Client: The target is a glutaredoxin family protein from an unclassified Caballeronia. Its sequence: MSQSPGAPFILYGRAWCHLCEDMRAELEPIAEQFGRAILWIDIDEDPALEARYDERVPVLMLAGVELCQYRLDANAVRAALDQG
The starting antibody, heavy-chain and light-chain variable domains, each numbered sequentially: VH: DVQLQESGPSLVKPSQTLSLTCSVTGDSISRGDWSWIRKFPGNRLEYMGYVLGRRLITYNPSLKSRISITRDTSKNQYYLDLNSVTTEDTATYYCANNSMEYWGQGTLVTVSA VL: DIVLTQSPATLSVTPGNSVSLSCRASQSVHSLLHWYQQKSHESPRLLIKFASQSLSGIPSRFSGSGSGTDFTLSINSVETEDFGMYFCQQGLNWPFTFGGGTKLEIK

The two are predicted to dock like this:
Amino acid sequence: MSQSPGAPFILYGRAWCHLCEDMRAELEPIAEQFGRAILWIDIDEDPALEARYDERVPVLMLAGVELCQYRLDANAVRAALDQG
Amino acid sequence: DVQLQESGPSLVKPSQTLSLTCSVTGDSISRGDWSWIRKFPGNRLEYMGYVLGRRLITYNPSLKSRISITRDTSKNQYYLDLNSVTTEDTATYYCANNSMEYWGQGTLVTVSA
Amino acid sequence: DIVLTQSPATLSVTPGNSVSLSCRASQSVHSLLHWYQQKSHESPRLLIKFASQSLSGIPSRFSGSGSGTDFTLSINSVETEDFGMYFCQQGLNWPFTFGGGTKLEIK
Repeated sequence: MSQSPGAPFILYGRAWCHLCEDMRAELEPIAEQFGRAILWIDIDEDPALEARYDERVPVLMLAGVELCQYRLDANAVRAALDQG
Repeated sequence: DVQLQESGPSLVKPSQTLSLTCSVTGDSISRGDWSWIRKFPGNRLEYMGYVLGRRLITYNPSLKSRISITRDTSKNQYYLDLNSVTTEDTATYYCANNSMEYWGQGTLVTVSA
Repeated sequence: DIVLTQSPATLSVTPGNSVSLSCRASQSVHSLLHWYQQKSHESPRLLIKFASQSLSGIPSRFSGSGSGTDFTLSINSVETEDFGMYFCQQGLNWPFTFGGGTKLEIK
């Protein structure tokens, strides 16, 4: 609690999206390892997000920085968290 | 128990570089995320930037190439440099960790001819 | 940038009464909305994170609610130490932004 985890991962996706489900599943153990939450956001529930991300999902963000899209890039994610 | 403390000059002349240090005790700056925030006269707060982990550094676009955030893990300190300041950069500057649970006491920097 | 509009700008209250402070976002921030208190000559203090999660040590009279664009900080039975400024902050889209604040003062 006093050492609260940093900013959550933001995962933009949509229902019935196998790439989105795959990225989420691959991200979960990494997020757990670093104590970071994953906030799933369905772009179809927000017209502005749908307009922005329509053909781009899944998109993974951390603290305002896009880390990867379509497939999880575990090396990029771990590098952003600077796992030593 | 995490503590953050800002240090640096309280008066800077226009066109100079404002340089501040945040000293951290009770936690390592090599973990987590570490931020600079400033509060202008009139209670407007601005999130200036942060370092995430060891390599990600993100700056508010409003500050563009004027801002630099660096760190020295051996001293457990991170730093703010703001170039080419004007009187509009007069503010109280805070360092904070990413969860914003721990803030420094703040340091007022006045930019005046 | 996501604009956060806080209302009212000033809220005068007699201790013991309850108040609600509003924060409205220009676009959805989902649950990534945080509330801070700042008293005179002090640093901001995080009260509520992720819209409704109280930090350890925050009095139970503080609570947060809302999601999307409309958020509320409630203070039940205001105490004299509660007077000061209150800010909301969104953590979804960079740059993260703060509201203009609500001043809570004695009536």
Structures and binding changes alike are computed predictions; no measurement has confirmed them.

Client: The first step combines heavy-chain D27E with light-chain L32G and F96L. Asp27, in CDR-H1, sits against target Gln3. Leu32, in CDR-L1, fills a space beside Ile10 and Leu39, and Phe96, in CDR-L3, covers Ala63. How do these substitutions change binding?

Consultant: They are predicted to erode it badly, so the starting design remains the baseline. The model finds no dependable placement for the variant, so no new contacts can be read. A likely factor is lost greasy surface: glycine has no side chain to offer Ile10 and Leu39, and leucine lacks the aromatic ring of Phe96. The three changes can't be separated.

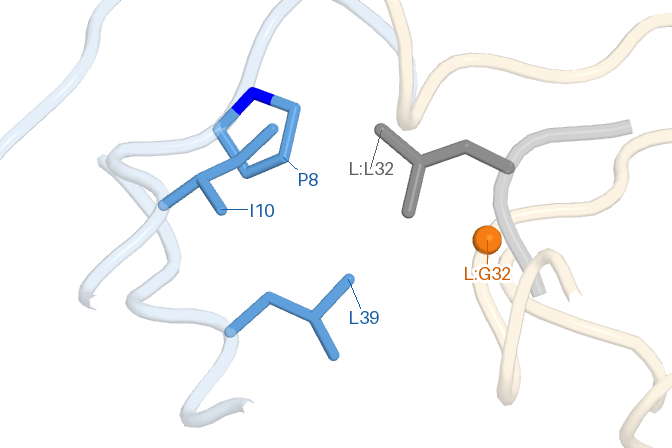
Light-chain L32G near target Pro8, Ile10 and Leu39, with the old side chain in gray, the new one in orange and the target's residues in blue. Here and below, any dashes link polar atoms that lie close in one sampled model; a bond that most other predictions lack is treated as absent in the text.

Client: Next, heavy-chain E101N and light-chain K49T. Glu101, in CDR-H3, hydrogen-bonds to target Ser4; Lys49 is a framework residue with no steady target contact. What affinity change is expected?

Consultant: None to speak of, by prediction, and the baseline stays. Asn101 only grazes Ser4, and Thr49 is as uninvolved as the lysine was. The Glu101 hydrogen bond therefore seems to contribute little, perhaps because it lies at a polar edge where water can substitute.

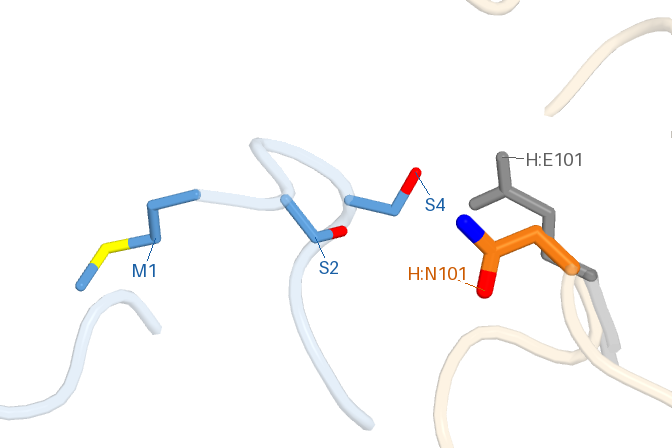
Heavy-chain E101N near target Met1, Ser2 and Ser4.

Client: Now two CDR-H2 substitutions, heavy-chain L52F and R55P. Leu52 packs against target Leu62, while Arg55 just brushes Ala79. Does the pair hurt binding?

Consultant: Yes, the predicted loss is large, and the baseline is kept. The variant has no trustworthy docked arrangement. Phenylalanine is bulkier than leucine and may not fit the space beside Leu62, but proline can also stiffen the loop, so the blame is shared for now.

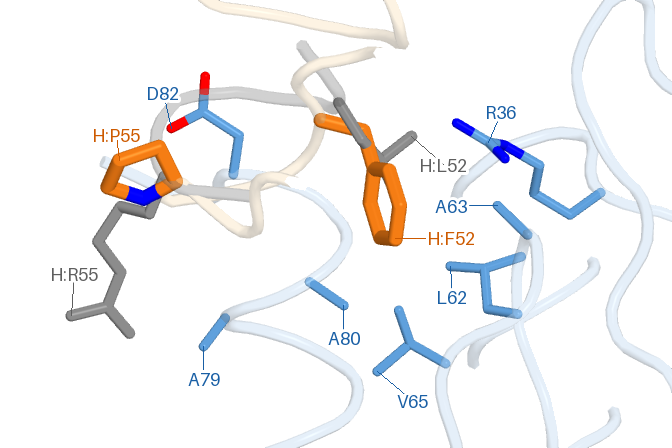
Heavy-chain L52F and R55P near target Arg36, Leu62, Ala63, Val65, Ala79, Ala80 and Asp82.

Client: Here heavy-chain L52F returns, without R55P but with light-chain F50Y. Leu52 still packs on target Leu62; Phe50, in CDR-L2, rests on Pro8. Claim: this variant is a better binder than the baseline. Agree?

Consultant: Disagree; it is predicted to bind far worse, and the baseline doesn't move. Again the model can't place the binder reliably. Phe52 has now been in two failing combinations, which strengthens the suspicion that its size is a problem. Tyr50 adds a polar hydroxyl beside Pro8, so it isn't cleared either.

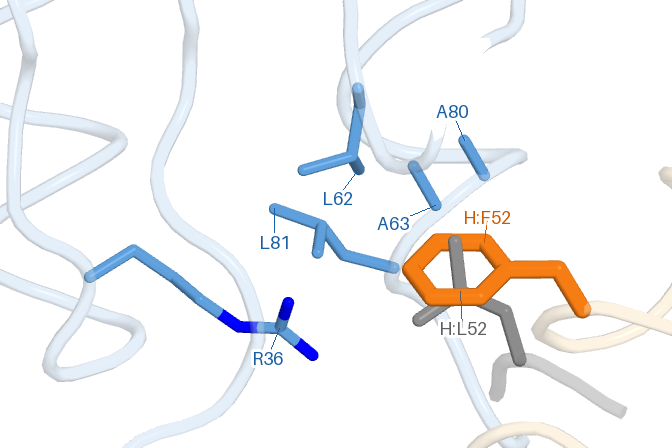
Heavy-chain L52F near target Arg36, Leu62, Ala63, Ala80 and Leu81.

Client: The following step is heavy-chain R54Y with light-chain S56N. Arg54, in CDR-H2, forms a salt bridge with target Asp82; Ser56, in CDR-L2, has no steady contact. Is binding raised, lowered or preserved?

Consultant: Preserved, according to the prediction, so the baseline is unchanged. Tyr54 gives up the salt bridge and only skims Ala79, while Asn56 stays out of contact. Neighboring heavy-chain Gly53 gains a backbone-to-backbone hydrogen bond with Ala80, which may offset the lost charge pairing.

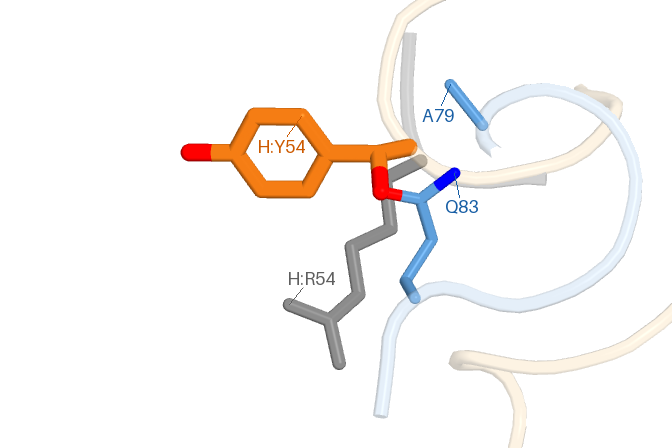
Heavy-chain R54Y near target Ala79 and Gln83, with the old binder laid onto the new pose.

Client: Then come heavy-chain D33E and N98A with light-chain N93D. Asp33, in CDR-H1, has a salt bridge with target Arg36. Asn98, in CDR-H3, lightly touches Ala7, and Asn93, in CDR-L3, lightly touches Tyr12 and Arg52. Gain, loss or no change?

Consultant: A gain is predicted, and this variant becomes the baseline. Glu33 keeps the Arg36 salt bridge, packs on Pro5 and hydrogen-bonds to the backbone of Gly6. Glutamate's extra length plausibly helps it do all this. Ala98 and Asp93 make only light contacts, with Gly6 and Arg52. The binder also shifts: heavy-chain Leu52 reaches Leu81, Trp34 and Asn97 engage Gln3, and heavy-chain Leu56 and light-chain Phe50 lose their packing. The credit belongs to the set.

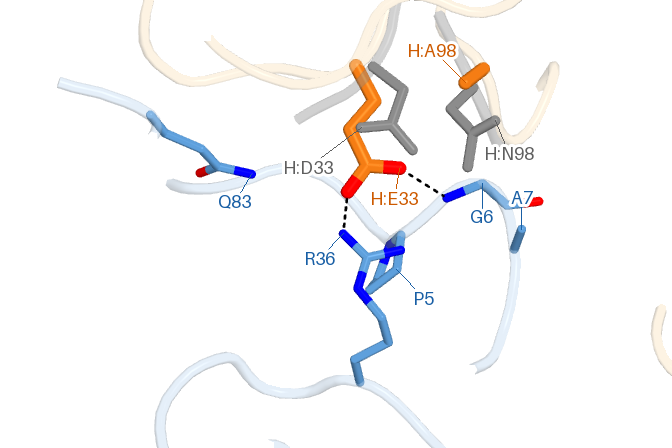
Heavy-chain D33E and N98A near target Pro5, Gly6, Ala7, Arg36 and Gln83.

Client: From that baseline, take heavy-chain E33Q, R55K and T58Y. Glu33 has the contacts just described. In CDR-H2, Arg55 packs on target Ala79 and Thr58 hydrogen-bonds to the backbone of Ala63. How does binding change?

Consultant: It is predicted to weaken greatly, so the baseline holds. No convincing bound arrangement emerges. Glutamine is close to glutamate in size but uncharged, so it can't form the salt bridge with Arg36. That is a reasonable suspect, though the lysine and the bulky tyrosine may share responsibility.

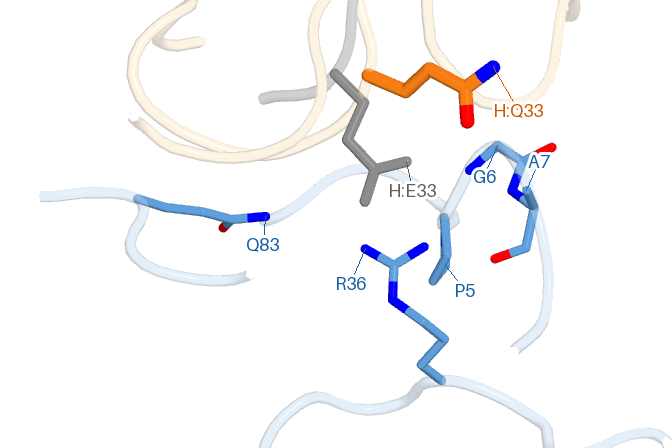
Heavy-chain E33Q near target Pro5, Gly6, Ala7, Arg36 and Gln83, with the variant laid onto the earlier design's pose.

Client: Next are heavy-chain L52Y and S99N. Leu52 packs on target Leu62 and Leu81; Ser99, in CDR-H3, packs on Ser4. What is the expected affinity change?

Consultant: A large decrease, and the baseline stays. Here the contacts can be read, and they look generous: Tyr52 hydrogen-bonds to Arg36 and packs on Arg36, Leu62, Ala80 and Leu81, while Asn99 hydrogen-bonds to the backbone of Pro5. But heavy-chain Trp34 and Asn97 let go of Gln3. Those losses may matter; the contacts alone don't account for so large a drop.

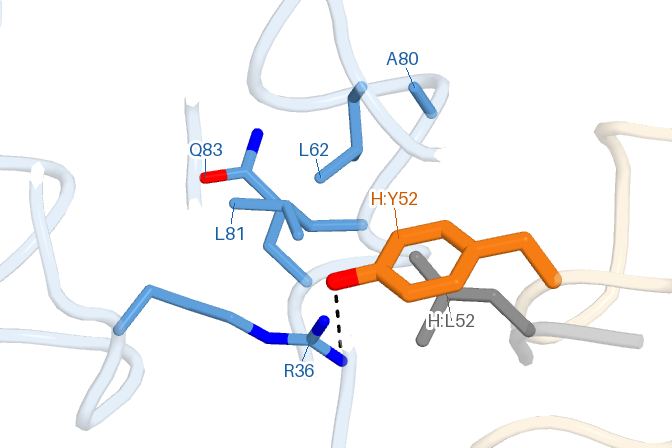
Heavy-chain L52Y near target Arg36, Leu62, Ala80, Leu81 and Gln83.

Client: Heavy-chain E33L, T58L and M100L come together next. Glu33 bridges to target Arg36, Thr58 hydrogen-bonds to the backbone of Ala63, and Met100, in CDR-H3, has no steady contact. Does this hurt binding?

Consultant: Yes, severely, by prediction; the baseline is retained. The variant's position on the target is too uncertain to interpret. Leucine at 33 has no charge for Arg36, and leucine at 58 can't make a side-chain hydrogen bond. Either loss could contribute.

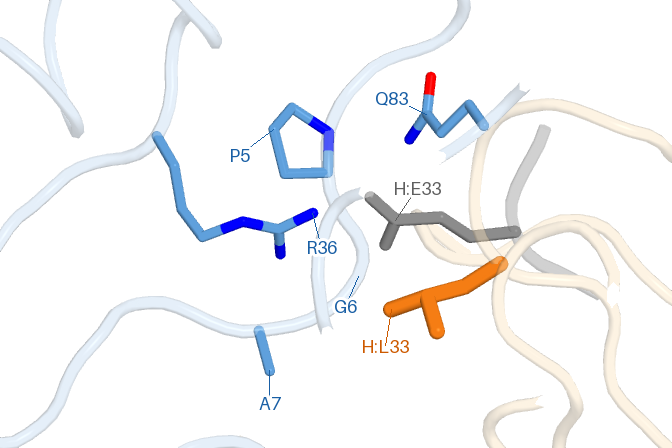
Heavy-chain E33L near target Pro5, Gly6, Ala7, Arg36 and Gln83, with the variant laid onto the earlier design's pose.

Client: Heavy-chain E33Q appears again, now with L56S. Glu33 has the same role, and Leu56, in CDR-H2, packs on target Leu62 and Val65. Claim: this one beats the baseline. Agree or disagree?

Consultant: Disagree; it is predicted to be far worse, and the baseline remains. Once more, no clear binding position results. Each variant lacking an acid at 33 has now failed, consistent with a need for negative charge near Arg36. Serine at 56 also removes greasy surface from Leu62 and Val65, so this step isn't a clean test.

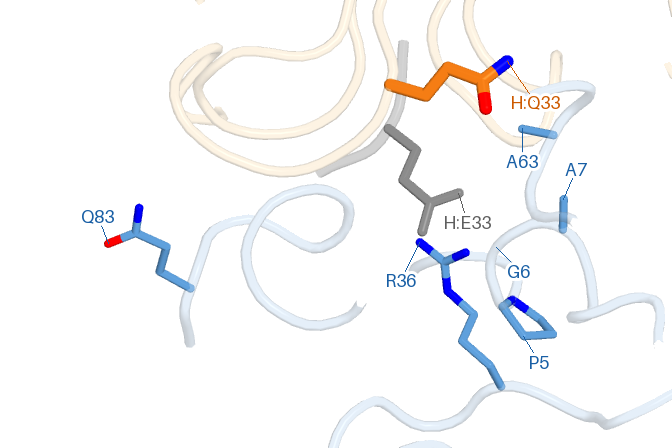
Heavy-chain E33Q near target Pro5, Gly6, Ala7, Arg36, Ala63 and Gln83.

Client: Consider heavy-chain G53S and A98L. Gly53, in CDR-H2, barely meets target Asp82, and Ala98, in CDR-H3, barely meets Gly6. Does the pair raise, lower or preserve binding?

Consultant: It is predicted to raise it, giving a new baseline. Ser53 hydrogen-bonds to the backbone of Ala80 and packs on Leu81, using a side chain glycine doesn't have. Leu98 makes only slight contact with Ala7 and Ala63. The binder shifts again: heavy-chain Arg71 and the backbone of Leu52 bond to Gln83, while Glu33 loses its bond to Gly6 and Trp34 and Asn97 leave Gln3. Ser53 has the clearer new contacts, but the two changes aren't separated.

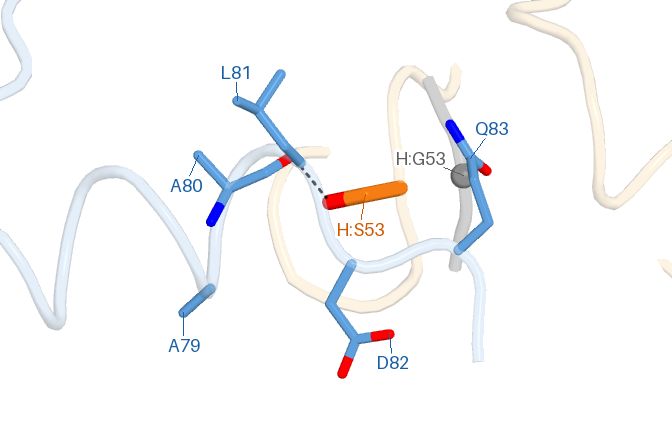
Heavy-chain G53S near target Ala79, Ala80, Leu81, Asp82 and Gln83.

Client: On the light-chain, F50R and F96I. Phe50 packs on target Pro8, and Phe96 on Ala63 and Gly64. Gain, loss or no change?

Consultant: A large loss is predicted, and the baseline stands. The model can't settle where the variant sits. Both substitutions remove an aromatic ring from a mostly nonpolar patch, and Arg50 brings a charge as well, a plausible cause that leaves their shares unknown.

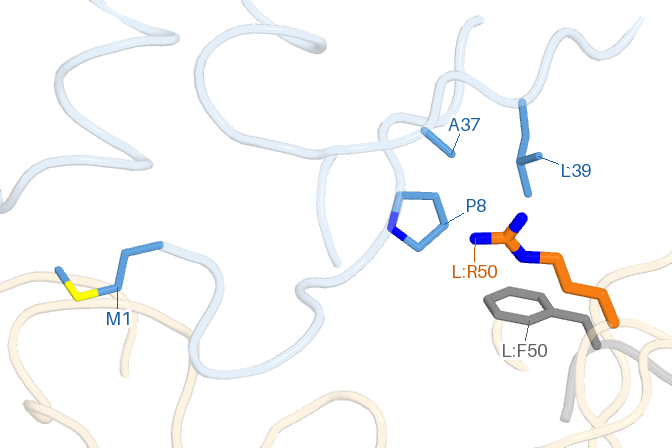
Light-chain F50R near target Met1, Pro8, Ala37 and Leu39.

Client: Heavy-chain Y50R and R54P now join light-chain Q53F. Tyr50, in CDR-H2, packs on target Ala63 and hydrogen-bonds to its backbone. Arg54 packs on Gly84, and Gln53, in CDR-L2, has no steady contact. What happens to binding?

Consultant: It is predicted to weaken plainly, so the baseline is kept. Arg50 retains the hydrogen bond but not the packing, and Pro54 merely touches Asp82. Phe53 does gain packing on Ser4 and Pro5. However, the binder shifts and Glu33 loses its salt bridge with Arg36, which may outweigh that gain.

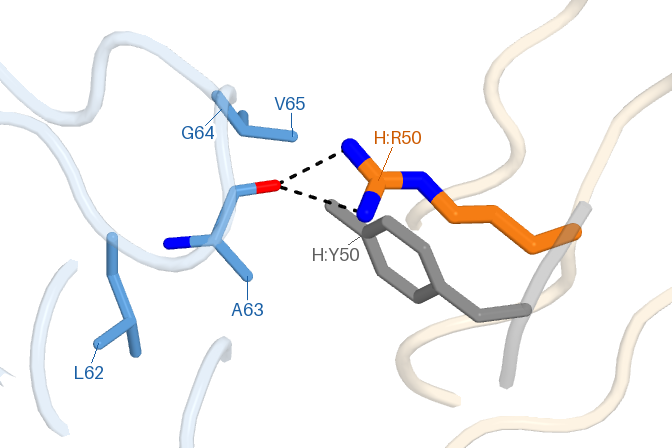
Heavy-chain Y50R near target Leu62, Ala63, Gly64 and Val65.

Client: Then heavy-chain R54N and T58I with light-chain D93E. Arg54 packs on target Gly84, Thr58 skims Val65, and Asp93 has a salt bridge with Arg52. What is the expected affinity change?

Consultant: Essentially none, and the baseline carries on. Asn54 makes light contact around Asp82 to Gly84, Ile58 packs on Val65, and Glu93 keeps the salt bridge while adding a hydrogen bond to Tyr53. Keeping the negative charge at 93 probably helps preserve that corner.

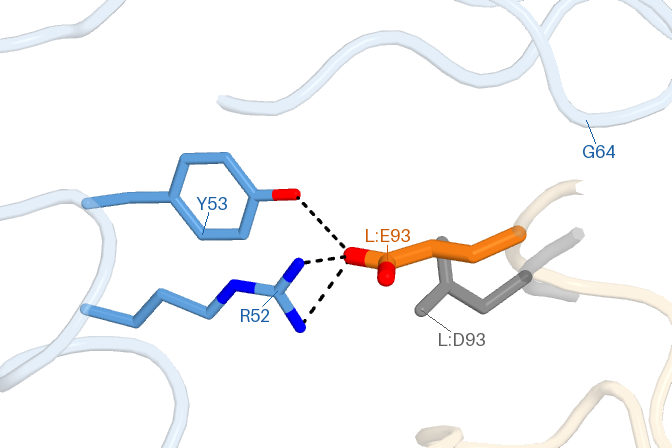
Light-chain D93E near target Arg52, Tyr53 and Gly64.

Client: Next, heavy-chain Y50F with light-chain H30Y and F96I. Tyr50 packs on target Ala63 and bonds to its backbone, His30, in CDR-L1, packs on Ile41 and Leu49, and Phe96 covers Ala63 and Gly64. Does this hurt?

Consultant: Yes, the predicted damage is large, and the baseline doesn't change. The variant's docking is unresolved. Phe50 lacks the hydroxyl needed for a side-chain hydrogen bond, and Ile96 again replaces an aromatic ring. The effect of Tyr30 can't be extracted.

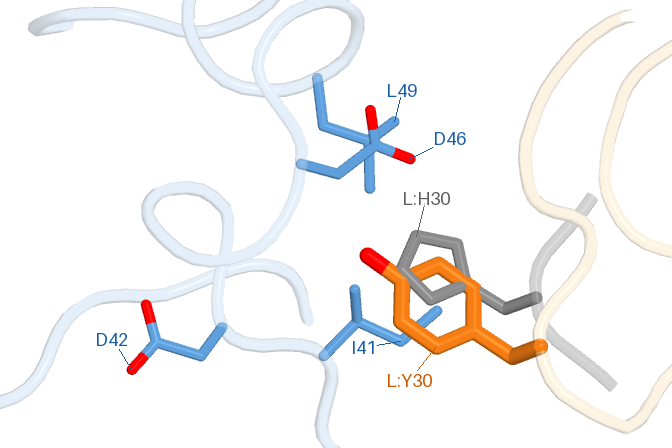
Light-chain H30Y near target Ile41, Asp42, Asp46 and Leu49.

Client: Finally, heavy-chain E101G and light-chain L32V. In this baseline Glu101 has no steady contact, while Leu32 packs on target Ile10. Claim: the variant binds better than the baseline. Agree?

Consultant: Agree, by prediction, and it becomes the baseline. Gly101 remains out of contact and Val32 only lightly meets Ile10 and Leu39, so the improvement isn't explained at the substituted positions. Elsewhere, heavy-chain Ser99 packs on Gly6 and hydrogen-bonds to the backbone of Ala7, and Glu33 packs on Ala63, while Arg71 releases Gln83. Small residues at 101 and 32 may allow this resettling.

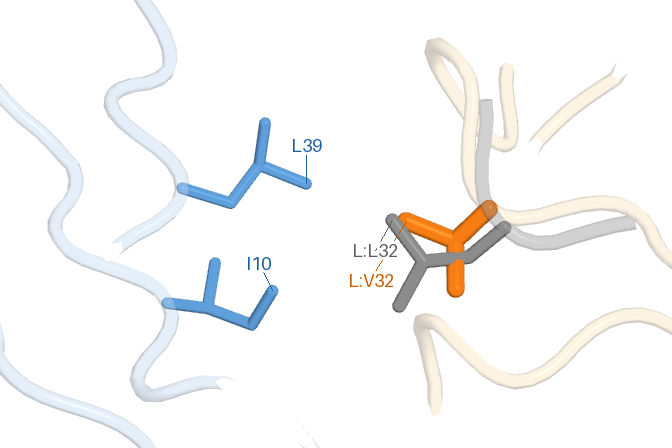
Light-chain L32V near target Ile10 and Leu39.

Client: Which design is best overall?

Consultant: This last one, predicted to bind far better than the start. It carries heavy-chain D33E, G53S, N98L and E101G, and light-chain L32V and N93D.
Final sequences: VH: DVQLQESGPSLVKPSQTLSLTCSVTGDSISRGEWSWIRKFPGNRLEYMGYVLSRRLITYNPSLKSRISITRDTSKNQYYLDLNSVTTEDTATYYCANLSMGYWGQGTLVTVSA VL: DIVLTQSPATLSVTPGNSVSLSCRASQSVHSVLHWYQQKSHESPRLLIKFASQSLSGIPSRFSGSGSGTDFTLSINSVETEDFGMYFCQQGLDWPFTFGGGTKLEIK

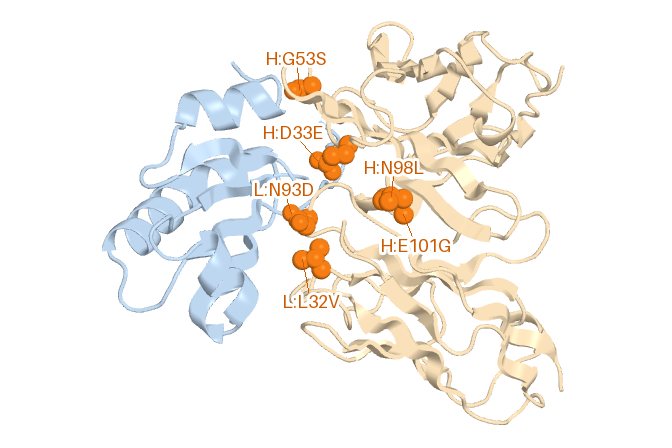
The whole final complex, with the target in pale blue, the binder in pale orange and the side chains that differ from the start as orange spheres.

Client: So what does this target want from a binder?

Consultant: The predictions favor an acid at heavy-chain 33, facing target Arg36. Glutamate is in the best design; glutamine and leucine appear only in steps that fail badly. Heavy-chain 52 favors leucine against Leu62 and Leu81, since phenylalanine and tyrosine both accompany large losses. Heavy-chain Tyr50 is worth keeping for both its packing and its hydrogen bond at Ala63, and Ser53 for its bond to Ala80.

On the light-chain, keep phenylalanine at 96 over Ala63 and Gly64, and at 50 on Pro8. Every replacement tried there falls in a heavily losing combination. An acid at 93 suits Arg52, and valine is acceptable at 32, where glycine is suspect.

Some positions are forgiving: heavy-chain 54 accepts tyrosine or asparagine without apparent cost, and 101 tolerates loss of its acid. Avoid uncharged residues at heavy-chain 33, large aromatics at 52, and charge or lost aromaticity beneath the light-chain phenylalanines. Most of these substitutions were made in groups, so treat each lesson as a strong lead to test singly.